# A nanobody against prostate and testis expressed protein 4

The surface covered by this nanobody was a patch of strands and adjoining loops on prostate and testis expressed protein 4, from a hystricomorph rodent. It presented a mixture of aromatic, aliphatic, polar and charged side chains.

Target sequence: MGVLAQVRHKQGLDKKGSEKIHTSEHPVKKMYTLLLLSFSLLGLREVRSLRCNTCIYSQQSRCMQGEGFCLAKNDEACATIYYYKSNEHLYSTHMCKYRCKEEHGRRGDLMRVTMCCYKNLCNIA

Starting nanobody: DVQLVESGGGLVQPGGSLRLSCAASESTIKDYSMAWYRQGPGEQRELVAVILSSGSPIYADSVKGRFTISRDNAKNMVYLLMSNLRPEDTAVYYCNRLGSEPWGQGTQVTVSS

Structure prediction before any mutation:
Amino acid sequence: MGVLAQVRHKQGLDKKGSEKIHTSEHPVKKMYTLLLLSFSLLGLREVRSLRCNTCIYSQQSRCMQGEGFCLAKNDEACATIYYYKSNEHLYSTHMCKYRCKEEHGRRGDLMRVTMCCYKNLCNIA
Amino acid sequence: DVQLVESGGGLVQPGGSLRLSCAASESTIKDYSMAWYRQGPGEQRELVAVILSSGSPIYADSVKGRFTISRDNAKNMVYLLMSNLRPEDTAVYYCNRLGSEPWGQGTQVTVSS
């Protein structure tokens, strides 16, 4: 869900024409050209939104509850956390995760593995 | 999605070594944690080793110190080097993305005198 203004004539370098009327300074064509150039430059700096899967828990490669999407905020990645017991997969969860770090923890026969990835919808079951 | 083909199994004596290979055919594996599992006769499938996308390995206690998992992202390959093999390592070995299904055919490893 880009910010609205994706692919629009932007950055007010713009802009303006206005009336101010005066902008008496330039022909409409010249002002339009400047707006197009500004839009092109903004397009080159496209806002990149990382979209991630969400799921409260998944089993056997299927989301069992809470299937959806989130837009990663600053410092978030797409994440999957895998839970195992006695080396058998119990379930996984999928989310946008702040400062995601690949890691694992083990306590007894329980194991938790966190995976992070940085492409749209990469955290699939 | 990614298709994975296991190979490298066979018959080996106790104390011997084998290297299993897992070839991914369609998509790159570089962004995924990959795993080896095994299933012995009459047993449930169990996790043997994981190789994280970062290259960090995780091992089941029963194979730690004897098995080495590795990956070659450029060739889309995952490997399991098995050393000092024991009869209880006899199983069909499967490769997959961590936590994923379905399973391939696997590769049979038999450790016997």

All structures and binding effects described here came from computation, and none was measured. Numbering runs sequentially along each chain and follows no antibody scheme. Each step made one substitution in the incumbent, the best design up to that point.

## Positions in CDR2 and CDR3

Step 1 put glutamate in place of the binder's Ile58, in CDR2. The starting design could not be placed reliably on the target, so the isoleucine had no known partners. Affinity was predicted to decrease. The variant's placement was also uncertain, leaving no contacts to explain the result.

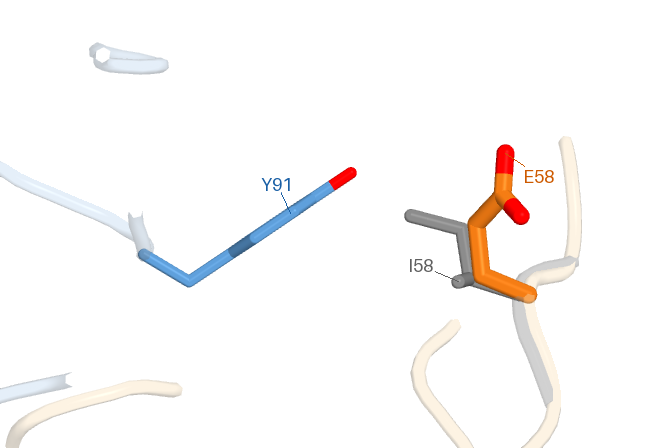
Glutamate in place of Ile58 near target Tyr91, with the old binder laid onto the new pose (old side chain gray, new one orange, target residues blue). Here and below, any dashes link polar atoms that lie close in one sampled model; the text follows the consensus of the predictions, so the two can differ.

Step 2 tried tryptophan in place of Leu98, a CDR3 residue whose contacts were equally unknown. Modelled binding strength seemed lower than the incumbent's. With neither complex dependable, no structural cause could be assigned.

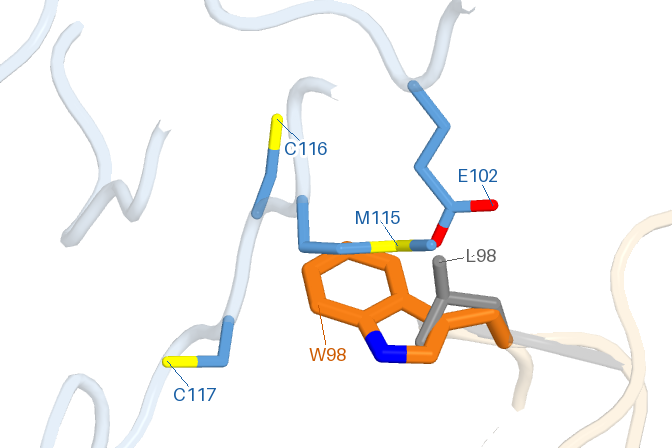
Tryptophan in place of Leu98 near target Glu102, Met115, Cys116 and Cys117, with the old binder laid onto the new pose.

Step 3 introduced glycine in place of Glu101, also in CDR3 and without established partners. This was predicted to benefit binding, and the variant became the incumbent. A credible complex emerged, with the Gly101 backbone hydrogen-bonded to the target's Ser61. Removing a long, acidic side chain may have let the loop approach.

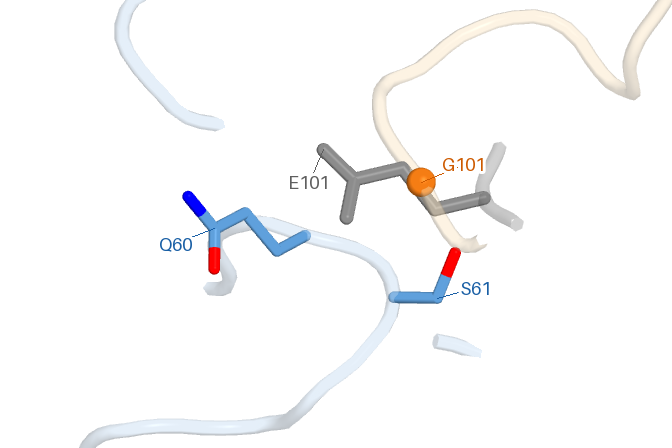
Glycine in place of Glu101, with target Gln60 and Ser61.

## CDR2 beside the target's Glu102

Step 4 placed valine where CDR2's Leu52 had rested against the target's Glu102. The binder was expected to bind far worse. Its position became uncertain again, perhaps because the shorter, beta-branched valine could not reach the surface that leucine had covered.

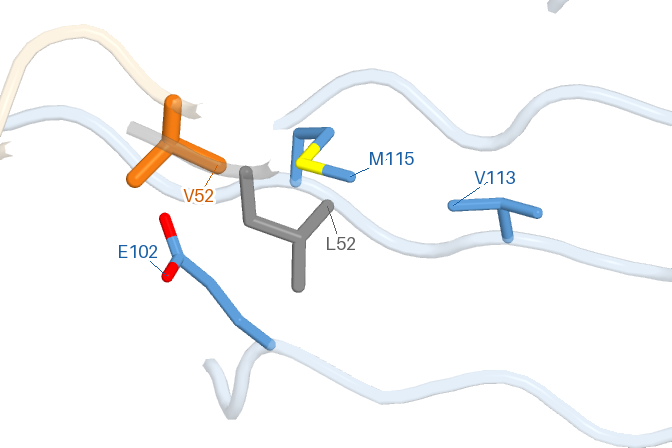
Valine in place of Leu52, with target Glu102, Val113 and Met115.

Step 5 tested glutamate in place of the neighbouring Ser53, which had formed a hydrogen bond with the target's Glu102. The computed outcome was a large loss of binding. No trustworthy complex remained, but replacing a hydroxyl with a carboxylate plausibly turned a hydrogen bond into charge repulsion.

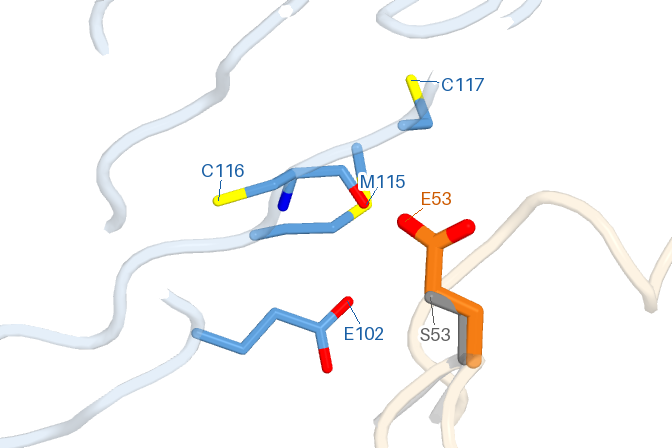
Glutamate in place of Ser53, laid onto the earlier pose, with target Glu102, Met115, Cys116 and Cys117.

## CDR3 along the strands and Ser61

Step 6 used asparagine in place of Leu98. The leucine had nestled against the target's Tyr82, Tyr84 and Val113, with a backbone hydrogen bond to Tyr82. Predicted affinity fell, and the variant had no well-defined placement. A polar amide probably suited this hydrophobic patch poorly, although the earlier tryptophan result suggested that shape mattered too.

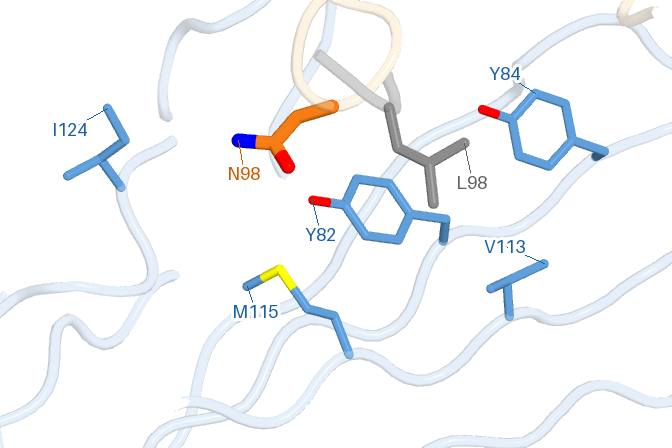
Asparagine in place of Leu98, laid onto the earlier pose, with target Tyr82, Tyr84, Val113, Met115 and Ile124.

Step 7 put glycine in place of CDR3's Ser100, which had only grazed the target's Ser61. Computed binding appeared stronger than the incumbent's, so this glycine was carried forward alongside Gly101. Its backbone made a hydrogen bond to target Ser61. Glycine allows backbone angles that other residues disfavour, which may have helped the loop settle.

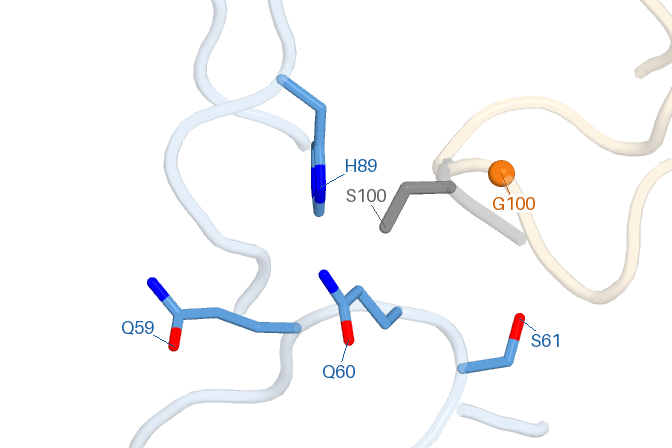
Glycine in place of Ser100, with target Gln59, Gln60, Ser61 and His89.

## CDR1 and the far end of CDR2

Step 8 tried alanine in place of Ser33, a CDR1 residue in faint contact with the target's Met115. The substitution was predicted to be highly beneficial and joined the two glycines in the incumbent. Ala33 now sat against Met115, as did the binder's Leu52, while the binder's Leu47 and Ile58 met target Met111. Removing a hydroxyl beside a nonpolar side chain probably let a broader hydrophobic interface close.

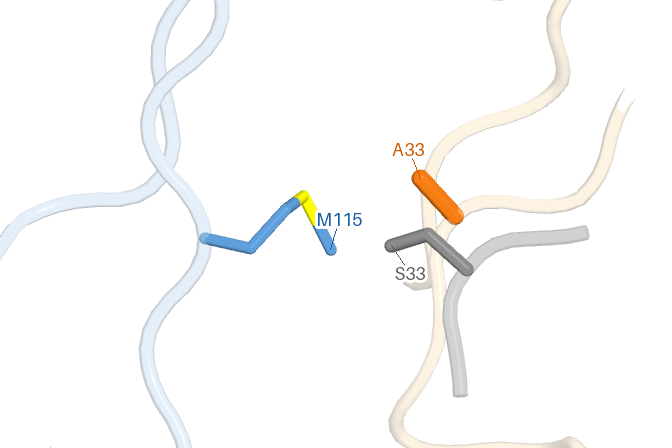
Alanine in place of Ser33, with target Met115.

Step 9 introduced tyrosine in place of Ile58, which by then lay against the target's His104 and Met111. The binder was expected to bind worse. Tyr58 kept Met111 but exchanged His104 for Arg106. The binder's Leu52 gained contact with target Glu103 and His104, and its Ser53 a backbone bond to Glu102. However, binder Leu47 left Met111 and binder Tyr59 lost its backbone bond to Arg106, suggesting that the ring disturbed a fit that suited isoleucine.

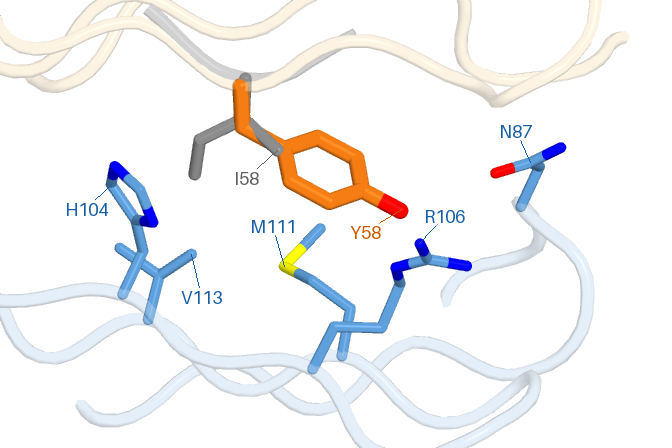
Tyrosine in place of Ile58, with target Asn87, His104, Arg106, Met111 and Val113.

Step 10 tested tryptophan in place of CDR2's Tyr59, whose backbone was hydrogen-bonded to the target's Arg106. The modelled result was a loss of binding. Trp59 kept that bond and added no contact, while the binder's Gly100 lost its bond to target Ser61. The local contacts did not explain the decline.

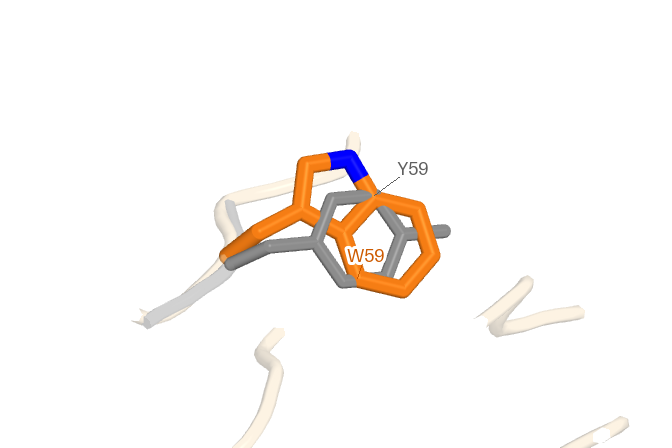
Tryptophan in place of Tyr59, with no target residue close enough to be drawn.

## The strands bearing Tyr82, Val113 and Met115

Step 11 placed arginine where Leu98 had been lodged among the target's Tyr82, Tyr84 and Val113. Affinity was predicted to decrease sharply, and the complex could no longer be modelled with confidence. Burying a charge there was probably costly. Together with tryptophan and asparagine, this pointed to a site suited to a medium-sized aliphatic side chain.

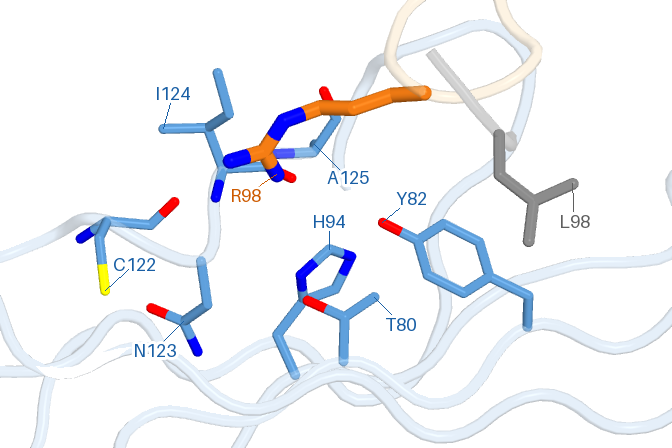
Arginine in place of Leu98, laid onto the earlier pose, with target residues including Tyr82, His94 and Ile124.

Step 12 used leucine in place of Ala33, which touched the target's Met115. Predicted binding strength fell below the incumbent's. Leu33 still met Met115, and the binder's Ser53 gained a backbone bond to target Glu102, but binder Leu52 lost both Glu102 and Met115, and binder Leu47 lost Met111. The larger side chain probably held its neighbours off the surface. Position 33 thus seemed to need a residue both nonpolar and small.

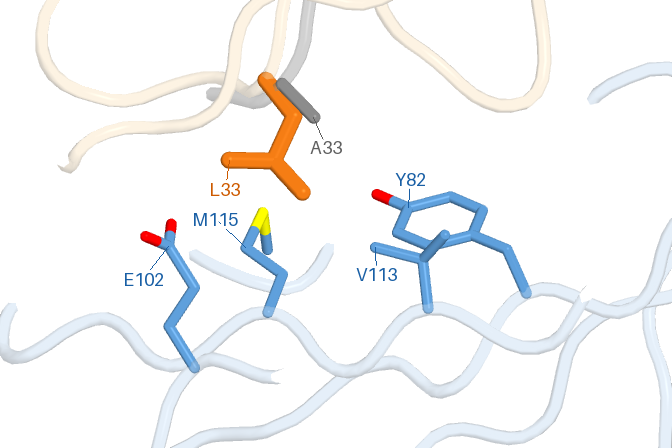
Leucine in place of Ala33, with target Tyr82, Glu102, Val113 and Met115.

## The loops at Glu102 and Tyr84

Step 13 put methionine in place of CDR2's Ser54, which had bonded to the target's Glu102 through both backbone and hydroxyl. This was predicted to be neutral for binding, and serine stayed. Met54 kept the backbone bond and lay against Glu102, perhaps offsetting the missing hydroxyl. Elsewhere, binder Ser53 gained a backbone bond to Glu102 and binder Gly100 lost its bond to target Ser61.

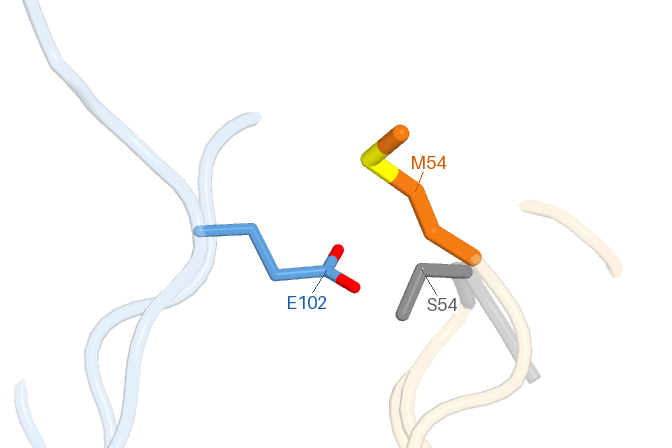
Methionine in place of Ser54, with target Glu102.

Step 14 tried aspartate in place of Gly99, whose backbone tied CDR3 to the target's Tyr84 by a hydrogen bond. The model had the binder binding far worse. Asp99 pressed against target Tyr82 and His89, the bond to Tyr84 disappeared, and the binder's Leu47 parted from target Met111. There was probably too little room for a charged side chain.

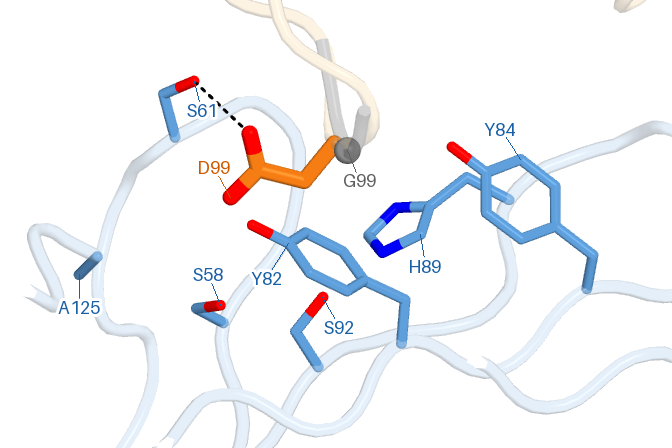
Aspartate in place of Gly99, with target residues including Ser61, Tyr82, Tyr84 and His89.

Step 15 returned to glutamate in place of Ser53, now in the incumbent carrying Gly100 and Ala33. The serine was still hydrogen-bonded to the target's Glu102. The predicted outcome was again a large loss of binding, with no dependable placement. The intervening substitutions had apparently not made up for the likely repulsion between two acids.

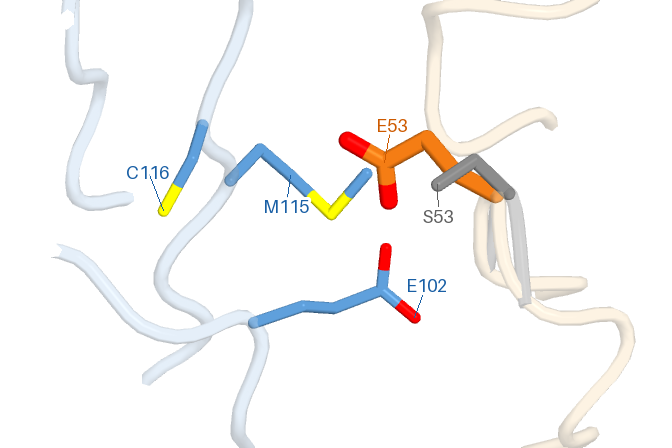
Glutamate in place of Ser53, laid onto the earlier pose, with target Glu102, Met115 and Cys116.

Step 16 introduced lysine in place of Ser54, with its backbone and side-chain bonds to the target's Glu102. Affinity was predicted to stay about level, so the incumbent stood. Lys54 kept the backbone bond and rested on Glu102 without forming a salt bridge, while binder Ser53 added a backbone bond to that glutamate. As with methionine, the backbone seemed to matter more here than the side chain.

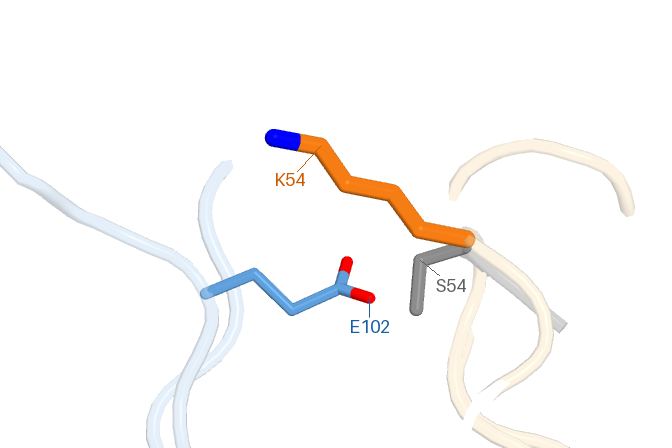
Lysine in place of Ser54, with target Glu102.

## The contacts at Ser61 and His104

Step 17 tested threonine in place of Gly101, whose backbone bonded to the target's Ser61. Computed binding strength seemed level with the incumbent's, and glycine was retained. Thr101 kept that bond, lay against target Gln60 and Ser61, and added hydrogen bonds to Ser61 and the Gln60 backbone. The binder's Gly100 lost its own bond to Ser61, possibly cancelling the gain. The benefit in step 3 therefore probably came from removing glutamate more than from anything unique to glycine.

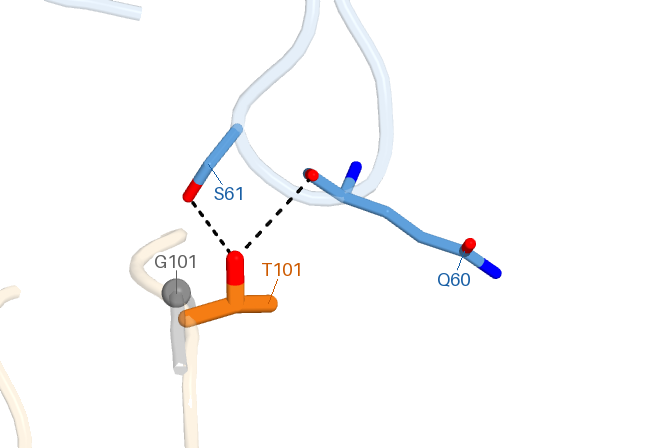
Threonine in place of Gly101, with target Gln60 and Ser61.

Step 18 placed serine where Ile58 had covered the target's His104 and Met111. This was predicted to be severely detrimental to binding. Ser58 still touched His104 and formed a hydrogen bond to target Arg106, but it lost Met111. The binder's Leu52 and Ser53 made the same extra contacts as in step 9. These apparently could not replace isoleucine's nonpolar fit, which neither glutamate nor tyrosine had matched either.

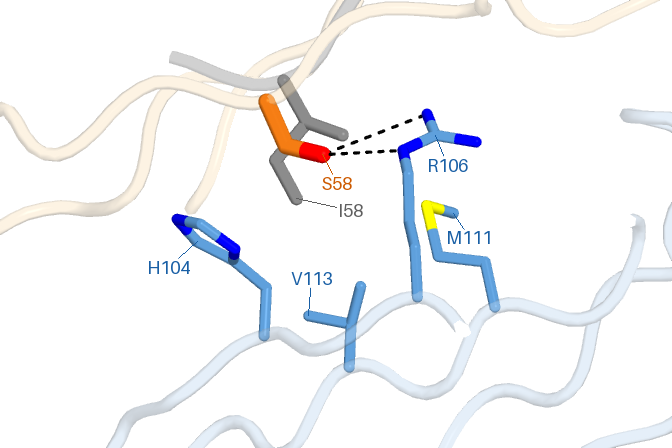
Serine in place of Ile58, with target His104, Arg106, Met111 and Val113.

## The whole interface

The best design was the one reached at step 8, with alanine in place of Ser33 and glycines in place of Ser100 and Glu101. It was predicted to bind far better than the starting nanobody, and its interface was modelled with confidence.

Final nanobody: DVQLVESGGGLVQPGGSLRLSCAASESTIKDYAMAWYRQGPGEQRELVAVILSSGSPIYADSVKGRFTISRDNAKNMVYLLMSNLRPEDTAVYYCNRLGGGPWGQGTQVTVSS

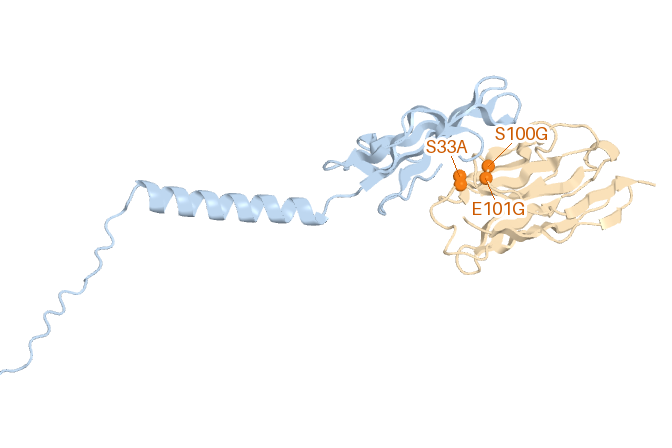
The final complex, with the target pale blue, the binder pale orange and the side chains that differ from the start as orange spheres.

Several contacts in this complex went untested. The binder's framework met the target through Tyr37, hydrogen-bonded to Tyr84, and Leu47, which lay against Tyr84, Asn87 and Met111. Binder Asp31 formed a salt bridge with target Lys119, and binder Arg97 met target Ile124 and the Ala125 backbone. Binder Lys30 and Lys64 sat near like charges, the target's Lys119 and Arg106 respectively.

Overall, the predictions favoured closely fitted aliphatic side chains over the target's strands: Leu98 on Tyr82, Tyr84 and Val113, Ile58 on His104 and Met111, Leu52 on Glu102 and Met115, and a small Ala33 on Met115. Around these, they favoured a neutral hydrogen-bonding serine at binder position 53, facing target Glu102, and glycines at 99 and 100, whose backbones reached target Tyr84 and Ser61. Binder position 54 accepted serine, methionine or lysine, and position 101 glycine or threonine. The predictions argued against acids at binder positions 53, 58, 99 and 101, polar or charged replacements at 58 and 98, a shorter side chain at 52, and extra bulk at 33, 58, 59 or 98.